User: The target is a GIY-YIG nuclease family protein from Nisaea.

Target sequence: MANLTLEEFATIVRDLVGMPSMDLAAGRAAGPEPGSYLLLLDIAEPLTIHIKNRDWRLSAGLFVYAGSAHGAGGLKARLRRHFRKKKKPHWHIDRITGEVRAMHALCYQGVSECALCAKLIGSDRFSLPIPRFGSSDCKSCPAHLLELTGA

Starting nanobody: QVQLQESGGGLVQAGGSLRLSCAASGNTSNINPMGWYRQAPGKERELVAGIGRRGRTKYADSVKGRFTISRDNAKNTVYLQMNSLKPEDTAVYYCAVIRILFTPELHYDEYWGQGTQVTVSS

The two are predicted to dock like this:
Amino acid sequence: MANLTLEEFATIVRDLVGMPSMDLAAGRAAGPEPGSYLLLLDIAEPLTIHIKNRDWRLSAGLFVYAGSAHGAGGLKARLRRHFRKKKKPHWHIDRITGEVRAMHALCYQGVSECALCAKLIGSDRFSLPIPRFGSSDCKSCPAHLLELTGA
Amino acid sequence: QVQLQESGGGLVQAGGSLRLSCAASGNTSNINPMGWYRQAPGKERELVAGIGRRGRTKYADSVKGRFTISRDNAKNTVYLQMNSLKPEDTAVYYCAVIRILFTPELHYDEYWGQGTQVTVSS
């Protein structure tokens, strides 16, 4: 199968989890409200991600990261950080978002990030390149970073 | 509790084939996804191949066309057929599964096999 565009990937994700309250790929800015989001990531080159005492190799491909923003500044502040290329890494996801070729965000209000993850995992369309990535504070999700599978 | 048993590793000449098996036993309800990971000394661990309950697959670029993952849901077993093996495929191969529980909230357990050595000589 030929490589999907990020917009084609976004269509697949919307079909699996439902229509977002905001779609930043359409040029809209998030407000300061709390909510959950899915980052759609186009990773052009393999990355090495160090977690605890282990290095993980992340392949080139299309990925989705599930997160939430309930702190100060809400979705606006959190997504602004994710879209900023030049930043000092604070979260493990920052080492990935700094290296992506392209990125979209789909925002959801009234739906937890774990509910979004459950739909994606249940769809059978995703693999776990790094189990437990981004879910250290969440005991209900096996990972918040998922990689699109082939047909 | 889920127990994983890998088998099928060993020493093989370049160009040869091996078939890895990973059998899950114990409380195996709701196992999804299943996958093979590998790690050579001093290298990153990487997902080699993954397979969902309905058979959708993902492969690392380095193994596409040479490796085939499959699963037998009745036996809770995942297989990795490795053809056209190269010295670069030398690693410990680990089977991993996620057991997912839907009890008003999603809950999961992660299980790893002990690993099986694959050594490809030139």
């Amino acid at each position: 199968m030929a490589n999907l565009t990020l917009e084609e990937f976004a269509t697949i994700v919307r079909d699996l989890v439902g229509m977002p309250s905001m779609d930043l790929a359409a040029g809209r800015a998030a407000g300061p409200e709390p909510g959950s989001y899915l980052l759609l990531l186009d990773i052009a080159e393999p990355l090495t991600i160090h977690i605890k005492n282990r290095d993980w190799r992340l392949s080139a491909g299309l990925f989705v990261y599930a997160g939430s923003a309930h702190g100060a500044g809400g979705l606006k502040a959190r997504l602004r950080r994710h879209f900023r290329k030049k930043k000092k890494p604070h979260w493990h996801i920052d080492r990935i978002t700094g290296e992506v070729r392209a990125m979209h965000a789909l925002c959801y209000q009234g739906v937890s990030e774990c509910a979004l993850c459950a739909k994606l995992i249940g769809s059978d369309r995703f693999s776990l390149p790094i189990p437990r990535f981004g879910s250290s504070d969440c005991k209900s999700c096996p990972a918040h970073l998922l990689e699109l599978t082939g047909a | 509790q889920v127990q994983l048993q890998e088998s099928g590793g060993g020493l093989v000449q370049a160009g040869g084939s091996l078939r890895l098996s990973c059998a899950a036993s114990g409380n195996t309800s709701n196992i999804n996804p299943m996958g093979w990971y590998r790690q050579a000394p001093g290298k990153e661990r990487e997902l080699v191949a993954g397979i969902g309950r309905r058979g959708r697959t993902k492969y690392a670029d380095s193994v596409k066309g040479r490796f085939t993952i499959s699963r037998d849901n009745a036996k809770n077993t995942v297989y990795l057929q490795m053809n056209s093996l190269k010295p670069e495929d030398t690693a410990v191969y680990y089977c991993a599964v996620i057991r997912i529980l839907f009890t008003p909230e999603l809950h999961y357990d992660e299980y790893w096999g002990q690993g099986t050595q694959v050594t490809v000589s030139s």

Expert: Every structure and effect described here is computed from a model of the complex, not measured.

User: What does G52F/R54Y/L106I/Y108I do to the nanobody?

Expert: Predicted binding is greatly reduced. In the starting design, binder R54 in CDR2 hydrogen-bonds to target S123 and D124, and Y108 in CDR3 rests against target S140, C141 and P142. Binder G52 and L106 only graze the surface. The candidate has no reliable pose, so the cause is unclear. The starting design remains the template, the best design so far, on which the next candidate is built.

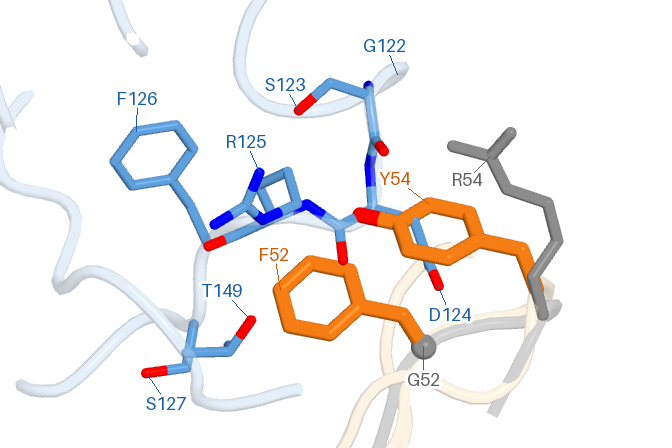
R54Y and G52F are overlaid on the starting pose near target S123 and D124, with old side chains gray, new ones orange and target residues blue. Throughout, dashed lines are the polar contacts of just the one model drawn; the discussion ignores those that don't recur across predictions.

User: What about E110I alone?

Expert: This replacement is expected to enhance affinity. The CDR3 glutamate lies against target R132 without forming a salt bridge. Isoleucine keeps that contact and also reaches target P142, whose nonpolar ring probably suits a hydrocarbon side chain. Elsewhere, binder R56 gains a hydrogen bond to the target's G150 backbone, while binder E46 loses its salt bridge to target R57. This candidate becomes the template.

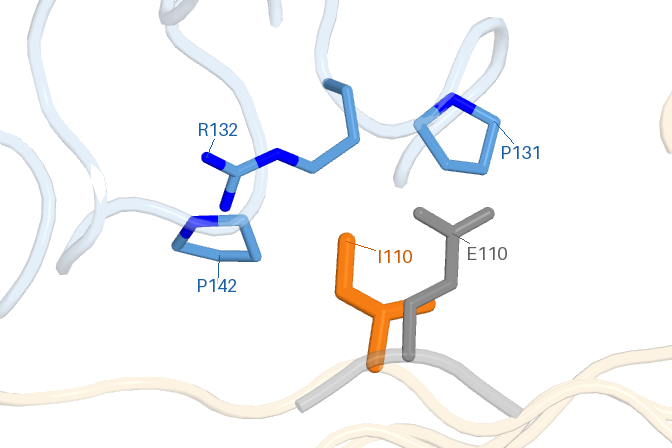
E110I is shown with target P131, R132 and P142.

User: How does I98N/I100F/L106I/Y108K fare?

Expert: Predicted binding is sharply reduced, and the template stays. All four positions lie in CDR3, where I98 meets target L128 and P142, and Y108 covers target I121 and S140 through P142. Polar or charged side chains may suit this largely nonpolar patch poorly, but the new arrangement is too uncertain to confirm that.

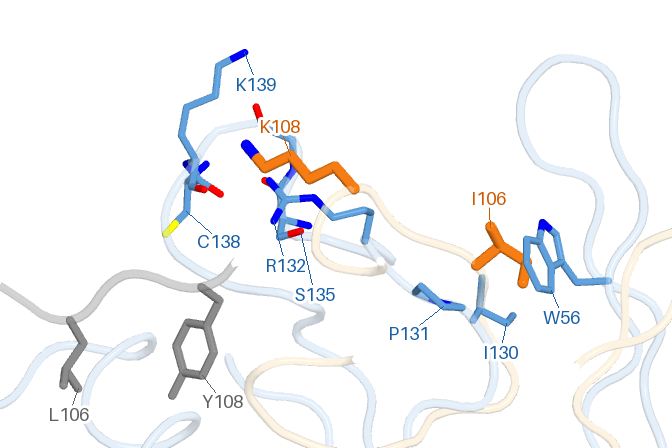
Y108K and L106I are laid onto the template's pose, with target P131, R132 and K139 among the residues drawn.

User: And R56W/K58N/H107R/I110Y?

Expert: It is expected to reduce affinity greatly and is dropped. In the template's CDR2, R56 hydrogen-bonds to the target's G150 backbone and K58 forms a salt bridge with target E147, which neutral asparagine cannot make. In CDR3, H107 skims target S140 and I110 meets target R132 and P142. With no dependable pose, the four effects cannot be separated.

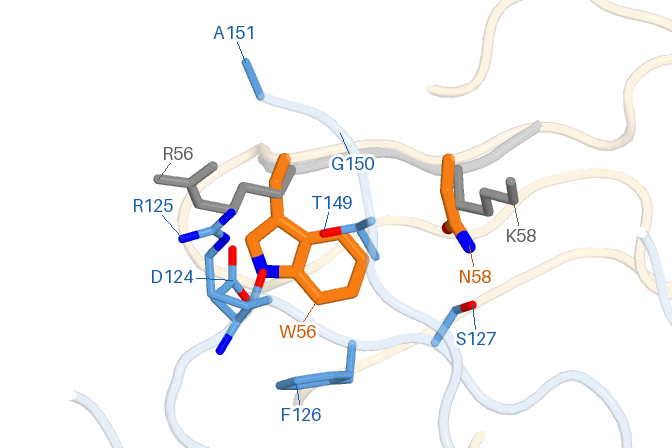
R56W and K58N are overlaid on the template's pose near target D124, R125 and T149.

User: What happens with N32K/G52R?

Expert: Predicted binding is much reduced, so neither is kept. Binder N32 in CDR1 and G52 in CDR2 both sit at the edge of contact with target D124. Positive charges might seem to suit that aspartate, yet the candidate cannot be placed with confidence. The long side chains may lack room, though the contacts do not establish this.

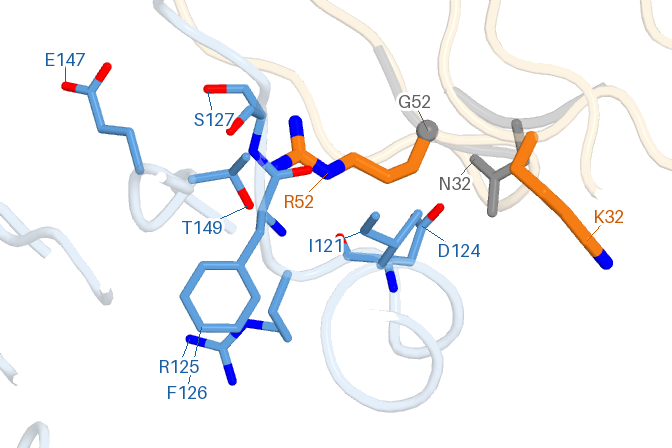
G52R and N32K are laid onto the template's pose beside target I121, D124 and E147.

User: Does G55R change anything?

Expert: Predicted binding is essentially unchanged. This CDR2 position only brushes target D124, whether glycine or arginine, and no salt bridge appears. Binder R56 loses its hydrogen bond to target G150 at no evident cost. The template keeps glycine.

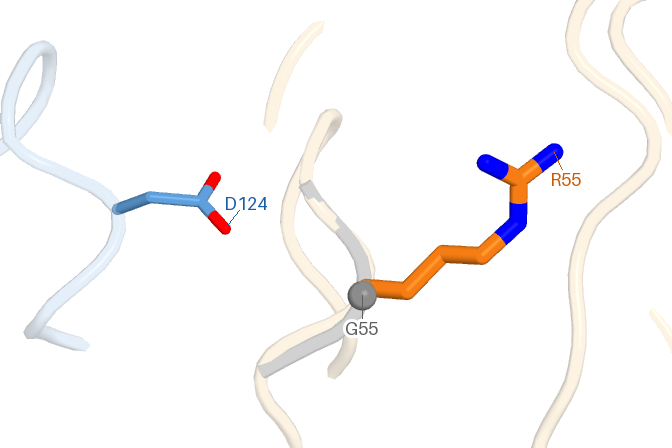
G55R is shown next to target D124.

User: What is the result for G52A/R53V/R54Y/Y108F?

Expert: A large reduction in affinity is expected, and the template stands. Binder R53 and R54 hold target D124 through backbone hydrogen bonds, so three nearby replacements could alter the loop shape those bonds need. Y108F keeps its ring but loses the hydroxyl. No trustworthy pose emerges to show which change matters.

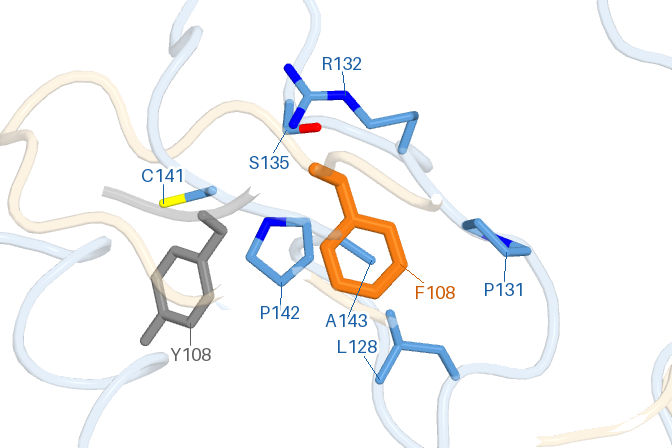
Y108F is overlaid on the template's pose near target L128, C141 and P142.

User: What about I110R by itself?

Expert: Predicted binding is greatly reduced, so isoleucine stays. Binder I110 sits against target R132 and P142. Arginine would plausibly bring two positive charges together and give up a compact nonpolar contact. The loss belongs to this one replacement, but the reason is an inference because the new pose is uncertain.

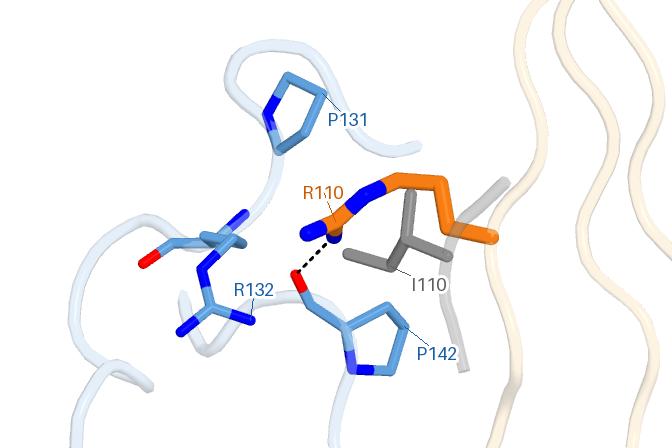
I110R is shown with target P131, R132 and P142.

User: How does P33N/T57H compare?

Expert: Predicted binding is improved, and both enter the template. In CDR1, N33 makes only glancing contact, as proline does. In CDR2, H57 keeps threonine's backbone hydrogen bond to target G150. The shifts are elsewhere: binder F102 settles against target I121 and G122, and binder L106 against target S140, while binder R56 lets go of target D124 and K58 of target S127. The loops may sit differently, but the local contacts do not explain the gain.

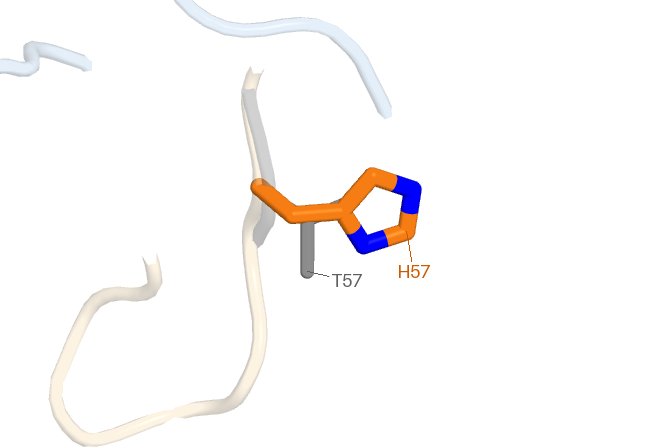
T57H is shown with no target residue close enough to draw.

User: And N33F/R54S/I98V/H107K?

Expert: The combination is expected to enhance affinity and becomes the template. Binder F33 lies against target S127 and L128, where asparagine makes little contact. Binder S54 trades arginine's salt bridge with target D124 for a side-chain hydrogen bond, keeping the backbone one. Binder position 98 shifts from target L128 to P142, and K107 presses on target S140.

Binder Y108 also gains contact with target A118 and I121 and a backbone hydrogen bond with S140, while binder F102 leaves target I121 and G122. Better nonpolar packing may be the reason, but no single replacement can take the credit.

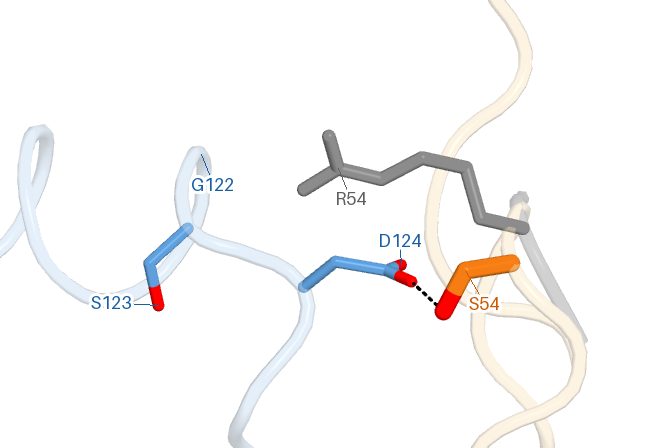
R54S is shown with target G122, S123 and D124.

User: What does G52I/S54D/G55Y/Y108S do?

Expert: It sharply reduces predicted binding and is set aside. No reliable pose is available, so the template offers the only clues. S54D puts a negative charge beside target D124, and Y108S removes the ring spanning target A118, I121 and P142. Either could hurt, as could the bulk added at two CDR2 glycines.

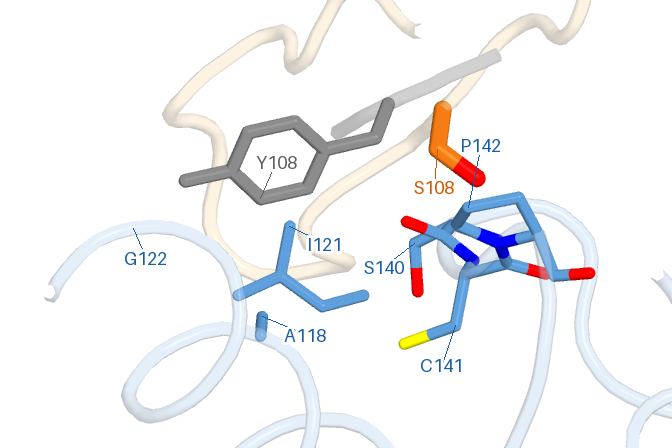
Y108S is laid onto the template's pose near target A118, I121 and P142.

User: What about R56L alone?

Expert: Predicted binding is reduced. Binder R56 lies along target R125 and A151 and hydrogen-bonds to the backbone of G150 and A151 at the target's C-terminus. Leucine merely brushes target D124, R125 and T149. Arginine's reach and hydrogen bonds apparently outweigh any repulsion from target R125, and the template retains it.

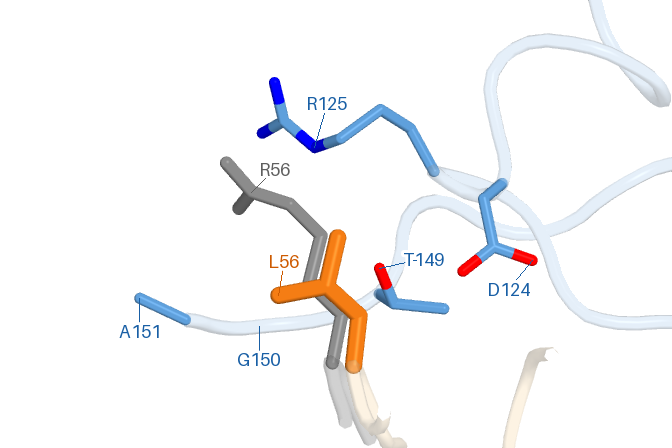
R56L is shown with target R125, G150 and A151.

User: How does K58T/K107Y/Y108L/D109W turn out?

Expert: It is expected to reduce affinity greatly, leaving the template as it is. Two salt bridges disappear, binder K58 to target E147 and binder D109 to target R132. Binder Y107 finds no stable partner, and L108 still touches target A118 and P142 but lacks tyrosine's hydrogen bonds to G122 and S140. New contacts, including binder I100 on target I121, seem too little to offset these polar losses.

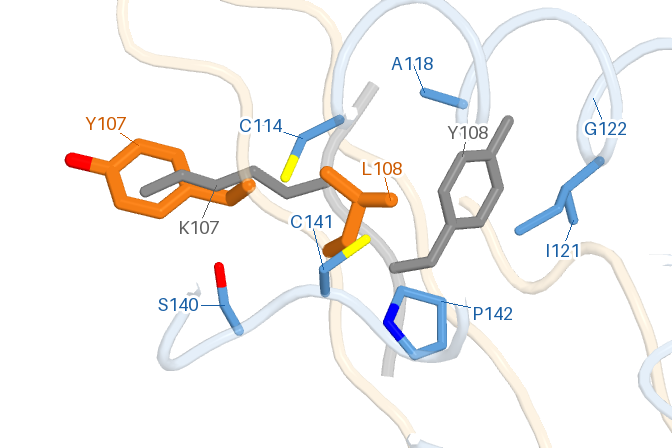
Y108L and K107Y are shown with target A118, S140, C141 and P142.

User: And N32H/K58V?

Expert: Predicted binding is greatly reduced, and neither is carried forward. Binder N32 scarcely reaches target I121 and G122, whereas K58 rests on target T149 and pairs with E147. Losing that charge pair is a plausible cause, but the pose is unresolved and the histidine may contribute.

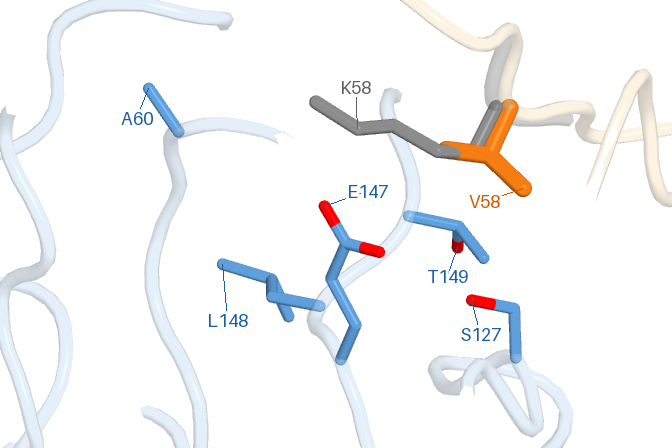
K58V is overlaid on the template's pose near target S127, E147 and T149.

User: What comes of G52A/R53M/R56H/Y108M?

Expert: Affinity is expected to be much reduced, so the template holds. Histidine may be too short for binder R56's bonds to the target's C-terminus, and methionine lacks the hydroxyl that binder Y108 offers target G122. The other two replacements sit by target D124. Without a credible pose, these remain possibilities.

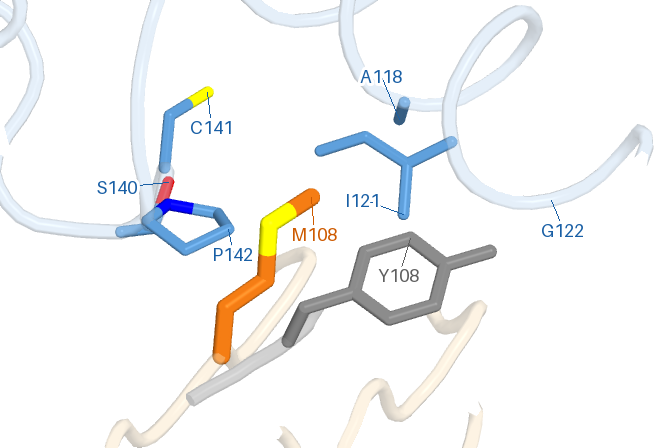
Y108M is shown with target A118, I121, G122 and P142.

User: What is the effect of L101I?

Expert: It leaves predicted binding about the same. Neither side chain at this CDR3 position makes lasting contact with the target, which probably explains the tolerance. Binder L106 gains contact with target A118 without a clear benefit, and the template keeps L101.

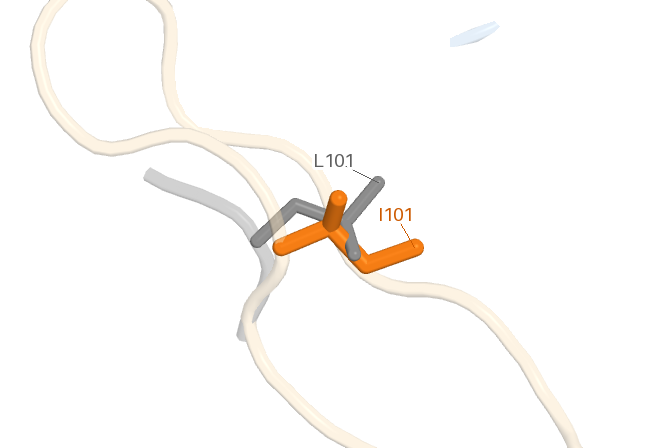
L101I is shown with no target residue near enough to draw.

User: How about S54K/Y108N?

Expert: This pair is expected to reduce affinity and is not adopted. Binder K54 keeps the backbone hydrogen bond to target D124 but loses serine's side-chain bond. Binder N108 has no steady contact, giving up tyrosine's whole network. Binder G55 and R56 gain backbone bonds to target D124, so CDR2 stays engaged and the missing ring seems the likelier cause.

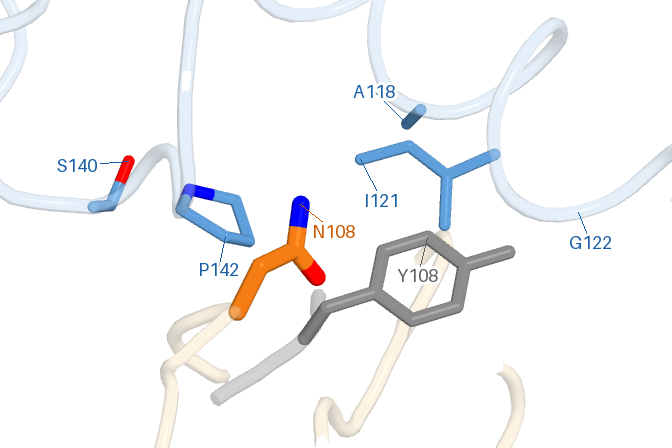
Y108N is shown with target A118, I121, S140 and P142.

User: And F33R/R53I?

Expert: Predicted binding is reduced, and the template is retained. Binder R33 exchanges phenylalanine's packing on target S127 and L128 for hydrogen bonds to the backbone of target I121 and F126. Binder I53 preserves the backbone bond to target D124. Despite some gains elsewhere, binder V98 loses target P142, and Y108 loses target A118 and its bond to S140. The new polar contacts may come at the expense of CDR3's fit.

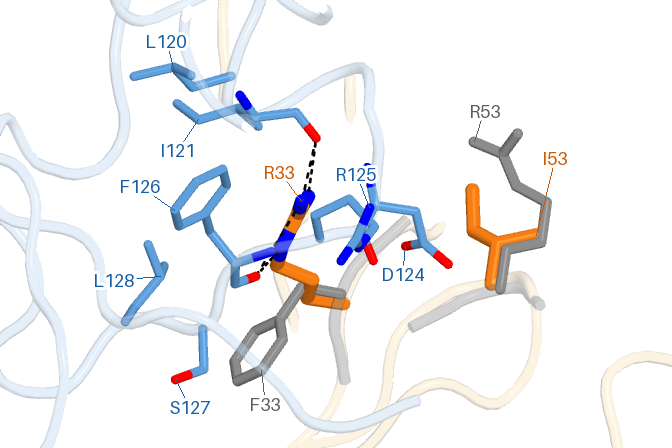
F33R and R53I are shown with target I121, D124, F126 and L128.

User: Which design is best overall?

Expert: It is the template carrying P33F/R54S/T57H/I98V/H107K/E110I relative to the start. Its predicted binding is greatly improved, and its interface is modelled with confidence.

Final sequence: QVQLQESGGGLVQAGGSLRLSCAASGNTSNINFMGWYRQAPGKERELVAGIGRSGRHKYADSVKGRFTISRDNAKNTVYLQMNSLKPEDTAVYYCAVVRILFTPELKYDIYWGQGTQVTVSS

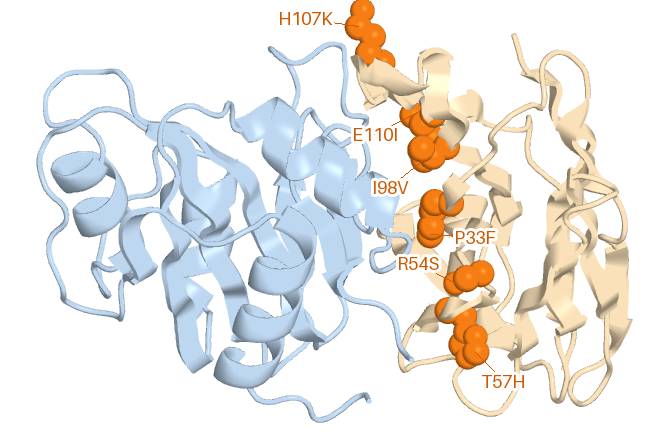
The whole final complex is shown with the target pale blue, the binder pale orange and side chains that differ from the start as orange spheres.

User: What does this target want from a binder?

Expert: The predictions favor nonpolar side chains over target L128, P131 and P142: an aromatic ring at binder 33 and compact aliphatic groups at 98 and 110. Of these, only isoleucine at 110 is supported by single replacements. They also favor tyrosine at 108, bridging the target's helix at A118 to G122 and its loop at S140 to P142. Binder framework residues Y37, E44, R45, L47 and W112 add contacts around target W56, R57, P129 and P131, though no candidate varies them.

The preferred polar contacts are a CDR2 backbone that hydrogen-bonds to target D124 and G150, with serine fitting at binder 54, and an arginine at 56 reaching the target's C-terminus. Binder K58 and D109 supply charges opposite to target E147 and R132.

The predictions argue against arginine at binder 110 and leucine at 56. Every candidate replacing binder G52, K58 or Y108 also has reduced predicted binding, always alongside other replacements, so keeping those three is the cautious choice.